Client: This site on RuvC, the bacterial crossover junction endodeoxyribonuclease, mixes exposed hydrophobic side chains with lysines and acidic groups. How does a minibinder cover the greasy parts while accommodating the charges?

The target is: MVIIGIDPGLNKLGFGLIKKDGKDFEVLDYGVIRPPSRYSFQNKLGYLHNELKKIFEKFNPEITVIEEIYVGKNLKVALKVGQVIGIAIGISFEKNTKIFLISPREVKKNIVGKGGATKEQVKFMVEKLLNIKDIKNFDESDGLAIALSYLYLEKNDLLHIR

The starting binder is: RRRRKRINLDLMSSFIDKAKKLAEKVFEKLMKKNGKSSSSREEIVDKAWEKAFKVLFAEYQEFLDAQ

Computed backbone of the complex, before any changes:
Amino acid sequence: MVIIGIDPGLNKLGFGLIKKDGKDFEVLDYGVIRPPSRYSFQNKLGYLHNELKKIFEKFNPEITVIEEIYVGKNLKVALKVGQVIGIAIGISFEKNTKIFLISPREVKKNIVGKGGATKEQVKFMVEKLLNIKDIKNFDESDGLAIALSYLYLEKNDLLHIR
Amino acid sequence: RRRRKRINLDLMSSFIDKAKKLAEKVFEKLMKKNGKSSSSREEIVDKAWEKAFKVLFAEYQEFLDAQ
Repeated sequence: MVIIGIDPGLNKLGFGLIKKDGKDFEVLDYGVIRPPSRYSFQNKLGYLHNELKKIFEKFNPEITVIEEIYVGKNLKVALKVGQVIGIAIGISFEKNTKIFLISPREVKKNIVGKGGATKEQVKFMVEKLLNIKDIKNFDESDGLAIALSYLYLEKNDLLHIR
Repeated sequence: RRRRKRINLDLMSSFIDKAKKLAEKVFEKLMKKNGKSSSSREEIVDKAWEKAFKVLFAEYQEFLDAQ
């Protein structure tokens, strides 16, 4: 069973790919999709769509886990990230994957043990839990953390089914 | 680019749960010892977290190396 974790963002989309096989799992890949900064909003969305579709074609995930955005005081940012989430959902349906949405607080609580964890603490935990050195940035570690949080929830029968 | 290592899901889940329980225990001890301070609650949470996870990672690393 292949799981993709997605940290949505217009300028940086983090992803992590994990293969579960019985009671074991392994990291297949992780990275960041970065649209060129000169691209318009629409061309950034098109770039994210094309690159994410290539990842789905290469790894054939069965489960897509997408981190929700907190709709706070910046509605314009929330709307733009919501459209990136929509792209991820659309590709997931096209590829017949199961889709799960997860809050940032829940990811942190599951992986670090506290909902108020810093990005440094998330990255540290991801590196230690997966025995990986030198994850280059928080977008990559967040993508992996989202996928790991699904495995933790599934193991403990805590998934929210939609 | 990264080493493929098969990781036991029960081991990872058990480690996270064990570390959470220990962190809660350490947090409660620190709160009782110091009384409470609203400005340092997050610091006490972080201290409890560091103590619990630091103690348990050596054990976890041993299990990973034995796989």

Consultant: It uses two helices and an N-terminal loop. Every structure and binding effect we discuss is computed, not measured. Each mutant is compared with the reference, the best design so far.

Client: Binder L9 touches target F25, L151 and K155 and shares a backbone hydrogen bond with K23, while binder M12 touches target F25 and L148. What does L9H/M12G do?

Consultant: It is predicted to bind far more weakly, with no reliable pose. Lost hydrophobic cover and glycine's helix-loosening tendency are plausible causes, but the edits cannot be separated.

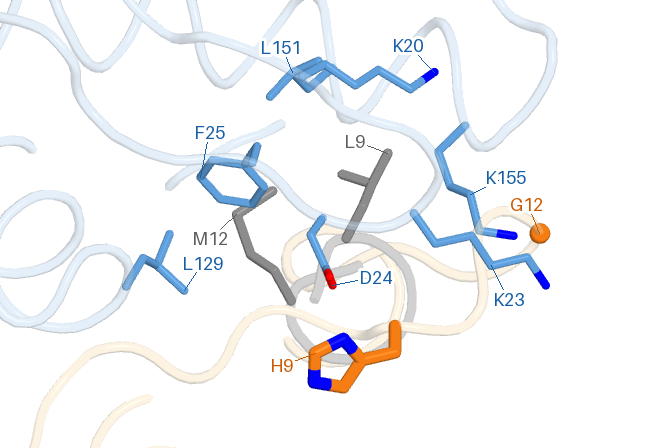
L9H/M12G overlaid on the reference pose near target F25, L151 and K155, with old side chains gray, new ones orange and target residues blue. Throughout, dashed lines are the polar contacts of just the one model drawn; a bond that most other predictions lack is treated as absent in the text.

Client: Binder I16 rests against target L129 and Y152. What about I16F?

Consultant: Much weaker binding is predicted, and the binder's placement becomes uncertain. The ring may be too bulky for a space that suits isoleucine.

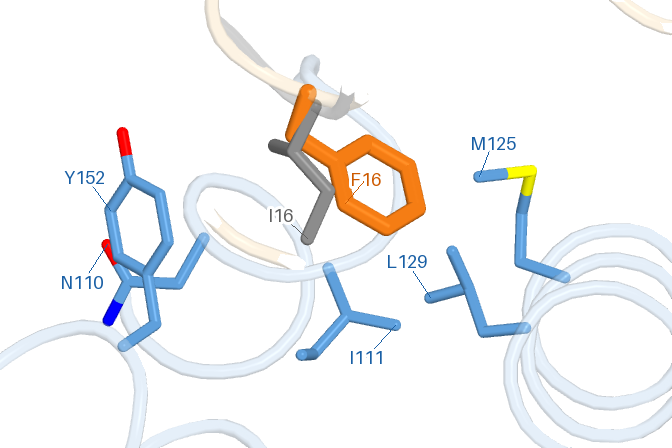
I16F overlaid on the reference pose near target L129 and Y152.

Client: In the binder's second helix, W49 hydrogen-bonds to the target's V112 backbone and touches V112, K114, Q121, F124 and M125. And W49F?

Consultant: That mutant is predicted to bind more weakly. Phenylalanine reaches only target V112, G113 and K114. New contacts from binder F53 and Y60 apparently cannot replace the indole's breadth and hydrogen bond.

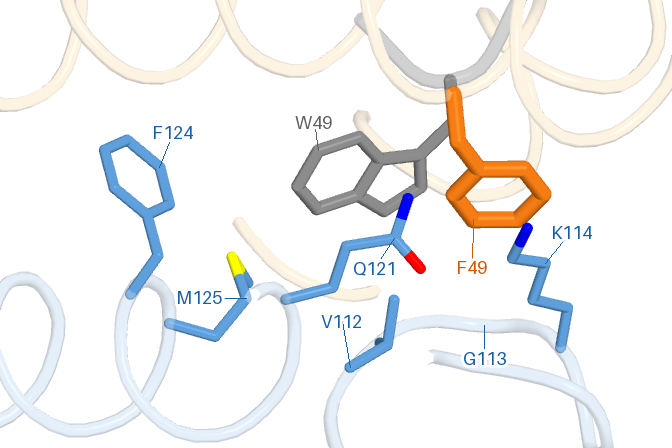
W49F with target V112, K114, F124 and M125.

Client: Binder D10 forms salt bridges with target K23 and K155. How does D10E fare?

Consultant: Predicted binding is about the same. Glutamate keeps only the bridge to target K155, suggesting that one is enough here.

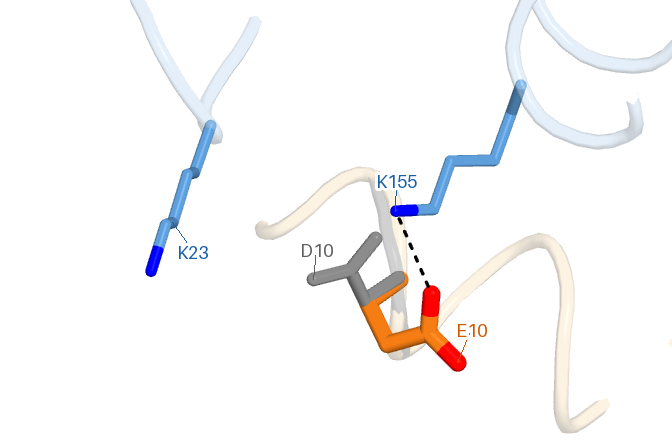
D10E with target K23 and K155.

Client: K5T/D10Y changes that same aspartate, plus binder K5, which grazes target F25, E26 and N131. What happens?

Consultant: The pair is predicted to bind far more weakly, and no dependable pose emerges. Removing the acid beside the target's lysines could be responsible, though K5T may contribute.

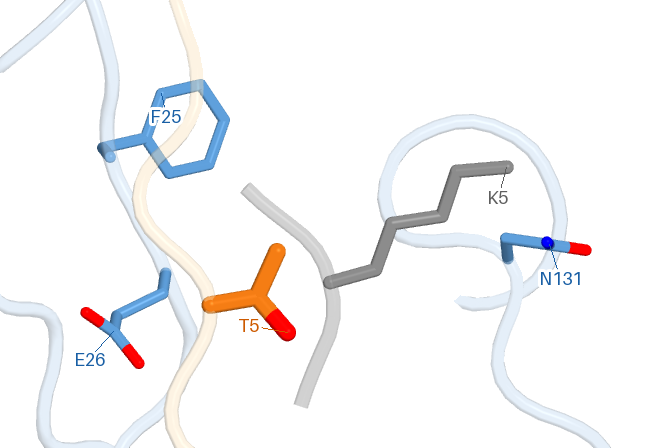
K5T overlaid on the reference pose near target F25, E26 and N131.

Client: Binder R1 sits near the like charge of target K136. Does R1Y matter?

Consultant: It leaves predicted binding essentially unchanged. Tyrosine finds no lasting partner, binder R4 gains contact with target L28, and binder R6 loses its bridge to target D24. The repulsion probably costs little at this loose end.

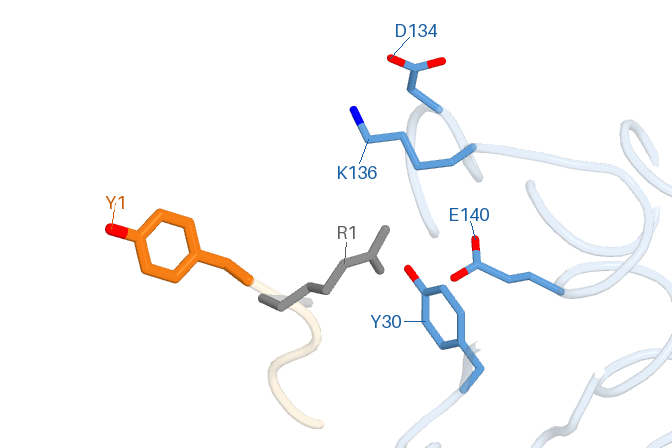
R1Y with target Y30 and K136.

Client: Binder R2 forms a salt bridge with target D29 and leans on Y30. What of R2H?

Consultant: It is predicted to bind about as tightly. Histidine stays against target Y30 and hydrogen-bonds to it, perhaps offsetting the lost bridge.

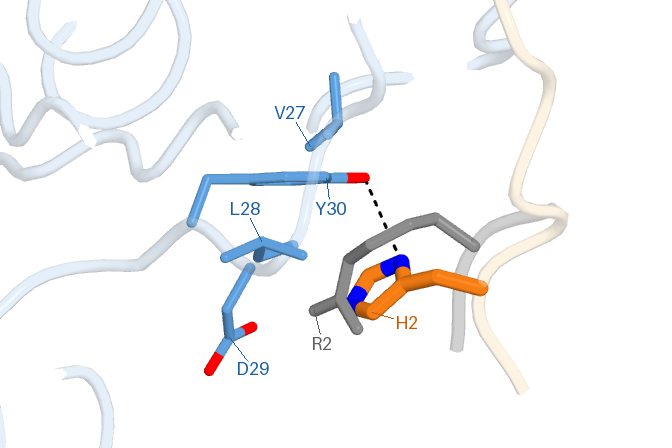
R2H with target D29 and Y30.

Client: Q61, in the binder's second helix, only brushes target N131. What follows from Q61N?

Consultant: The prediction is weaker binding. Asparagine just skims target K128, and such faint contacts do not explain the loss.

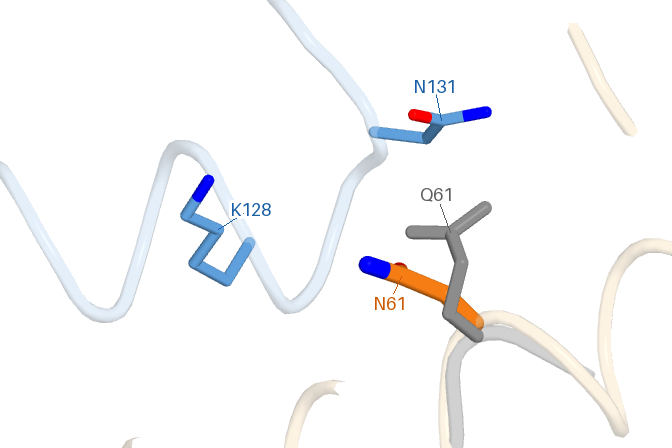
Q61N with target K128 and N131.

Client: In the binder's loop, R6 forms salt bridges with target D21, D24 and E26. And R6G?

Consultant: It is predicted to bind much more weakly, without a trustworthy pose. Glycine removes the charge facing this acidic cluster and probably loosens the loop. The starting design remains the reference.

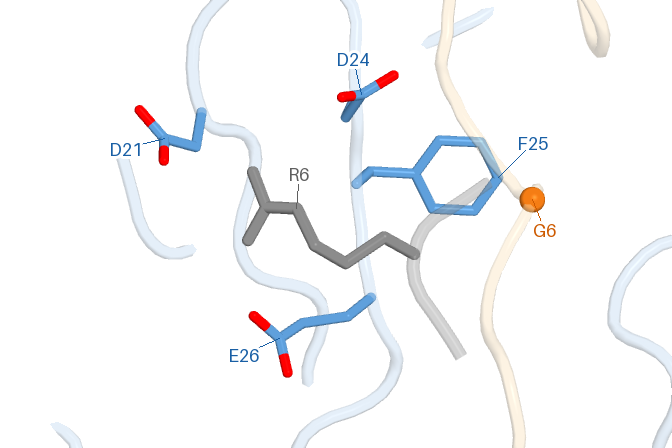
R6G overlaid on the reference pose near target D21, D24 and E26.

Client: Back to binder M12, against target F25 and L148. What does M12L do?

Consultant: Binding is predicted to weaken, and the pose is too uncertain to assign contacts. Leucine is also hydrophobic, so methionine's flexible, unbranched shape may be what fits.

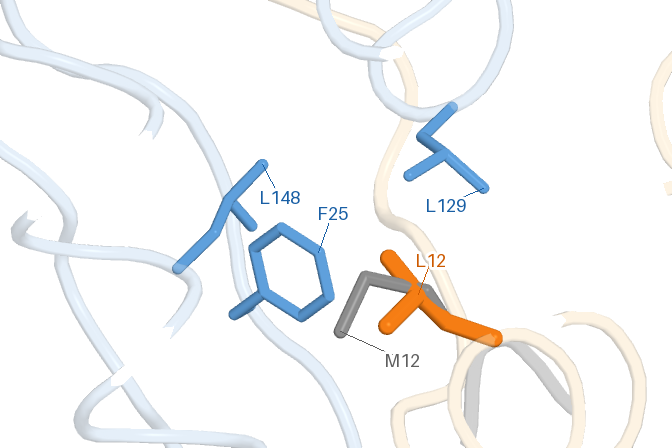
M12L with target F25, L129 and L148.

Client: S13, in the binder's first helix, hydrogen-bonds to target N156. How about S13V?

Consultant: This mutant is predicted to bind more tightly and becomes the reference. Valine lies against target Y152 and K155, and the added nonpolar burial likely outweighs the lost hydrogen bond. Elsewhere, binder D10 stops packing against target K155, and binder R4 hydrogen-bonds to target Y30.

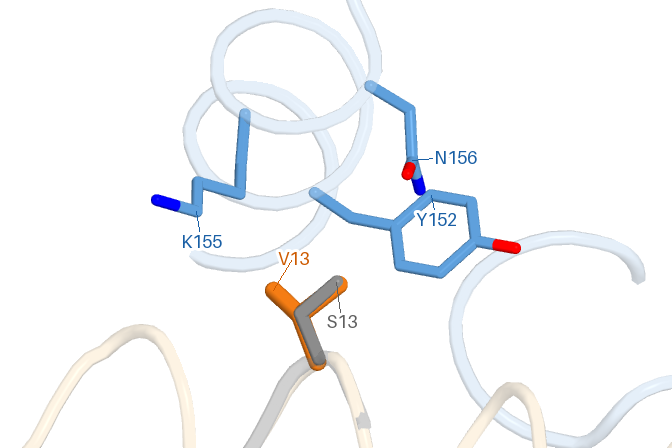
S13V with target Y152, K155 and N156.

Client: Binder I7 pairs its backbone with target F25 and touches F25 and L130, while binder A19 has no steady partner. What about I7F/A19Q?

Consultant: Tighter binding is predicted, so both edits join S13V in the reference. Phenylalanine keeps the same contacts, and glutamine grazes target V112 and M125. Binder K5 and D17 gain hydrogen bonds to target N131 and N156 respectively, while binder R4 and K20 each lose one. Fuller coverage of the hydrophobic surface may help, but neither edit can take the credit alone.

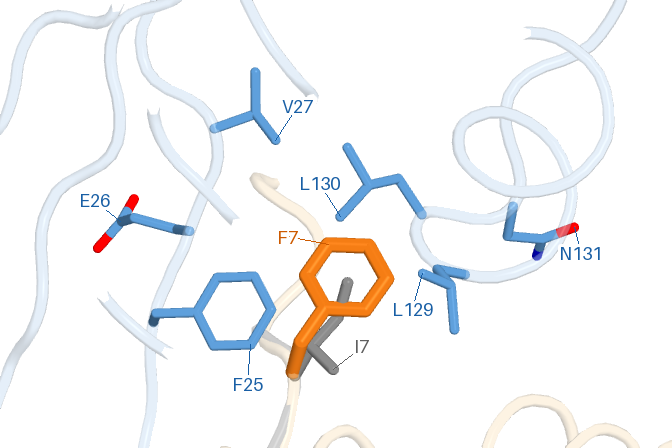
I7F with target F25 and L130.

Client: Given that light touch on target V112 and M125, what does Q19G do?

Consultant: It is predicted to bind more weakly, so glutamine stays. Glycine has no stable contact, and the new hydrogen bonds from binder K5 and D17 disappear, although binder K20 regains its own. A less stable first helix is a plausible reason. This does not tell us whether glutamine beats alanine.

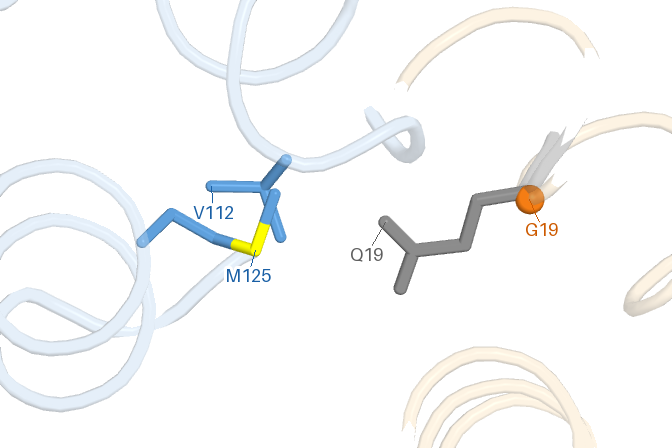
Q19G with target V112 and M125.

Client: Binder R4 lightly contacts target E26 and L28, and binder N8 skims target K23, D24 and F25. And R4H/N8L?

Consultant: Predicted binding is far weaker, with no convincing pose. The sparse contacts do not account for it, though either edit might disturb the loop's shape.

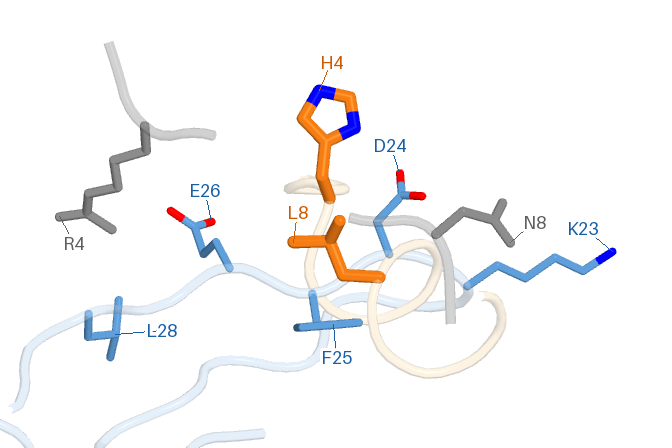
R4H/N8L overlaid on the reference pose near target K23, D24, F25, E26 and L28.

Client: What about L9V, where the binder's leucine meets target F25, L151 and K155 and the K23 backbone?

Consultant: It is predicted to bind more tightly and is carried into the reference. Valine retains the backbone bond and its contacts with target F25 and L151, trading packing against K155 for K23. Binder M12 now reaches target L151, so a smaller hydrophobic residue may let its neighbour settle in.

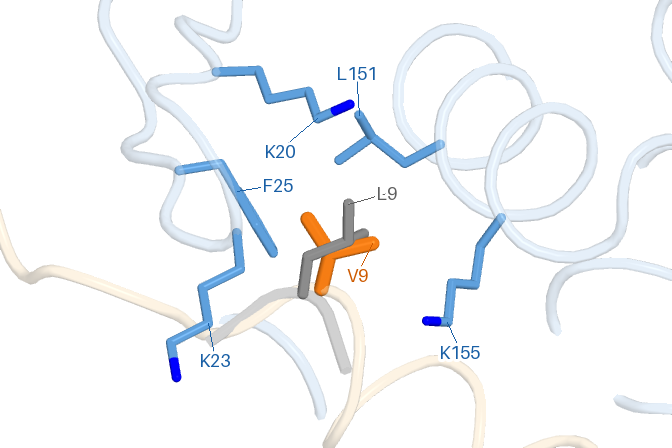
L9V with target K23, F25, L151 and K155.

Client: Binder D46 makes a salt bridge with target K114 and a hydrogen bond with Q121. What does D46N change?

Consultant: Predicted binding hardly moves, and the reference stands. Asparagine hydrogen-bonds to both partners, suggesting that polarity suffices without the charge.

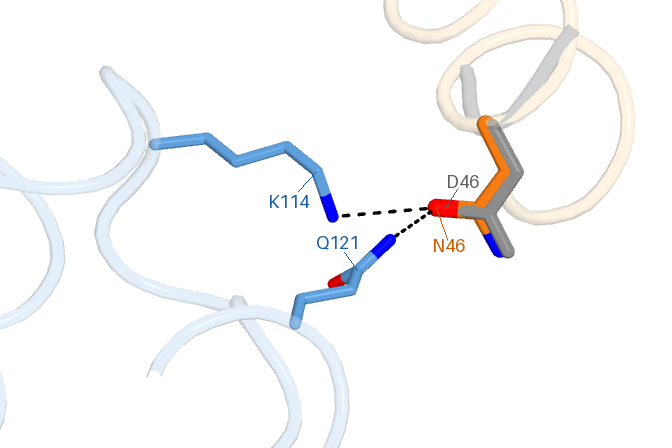
D46N with target K114 and Q121.

Client: Which design is best overall?

Consultant: It is I7F/L9V/S13V/A19Q, predicted to bind far more tightly than the start, with a confidently modelled interface.

Its sequence is: RRRRKRFNVDLMVSFIDKQKKLAEKVFEKLMKKNGKSSSSREEIVDKAWEKAFKVLFAEYQEFLDAQ

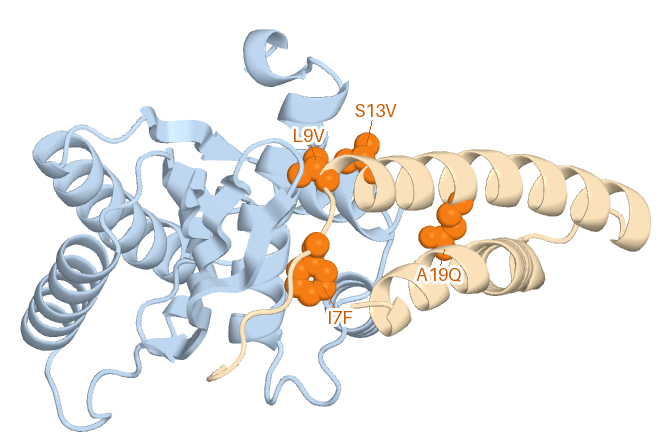
The final complex, with the target pale blue, the binder pale orange and the I7F/L9V/S13V/A19Q side chains as orange spheres.

Client: So what does this target want from a binder?

Consultant: The predictions favor closely fitted hydrophobic side chains over target F25, L129, L151 and Y152: valine at binder positions 9 and 13, methionine at 12 and isoleucine at 16. Binder positions 7 and 9 add backbone hydrogen bonds, and F7 is favored together with Q19. On the second helix, binder W49 supplies a broad ring and a hydrogen bond at target V112, alongside the untested aromatics F53, F57 and Y60 of the binder.

Around that core, they favor binder R6 facing target E26, an acid at 10 facing target K155, and a hydrogen-bonding group at 46. Binder positions 1 and 2 appear tolerant. They argue against glycine at 6 or 19, phenylalanine at 16 or 49, leucine at 12 and asparagine at 61, and against the pairs L9H/M12G, K5T/D10Y and R4H/N8L.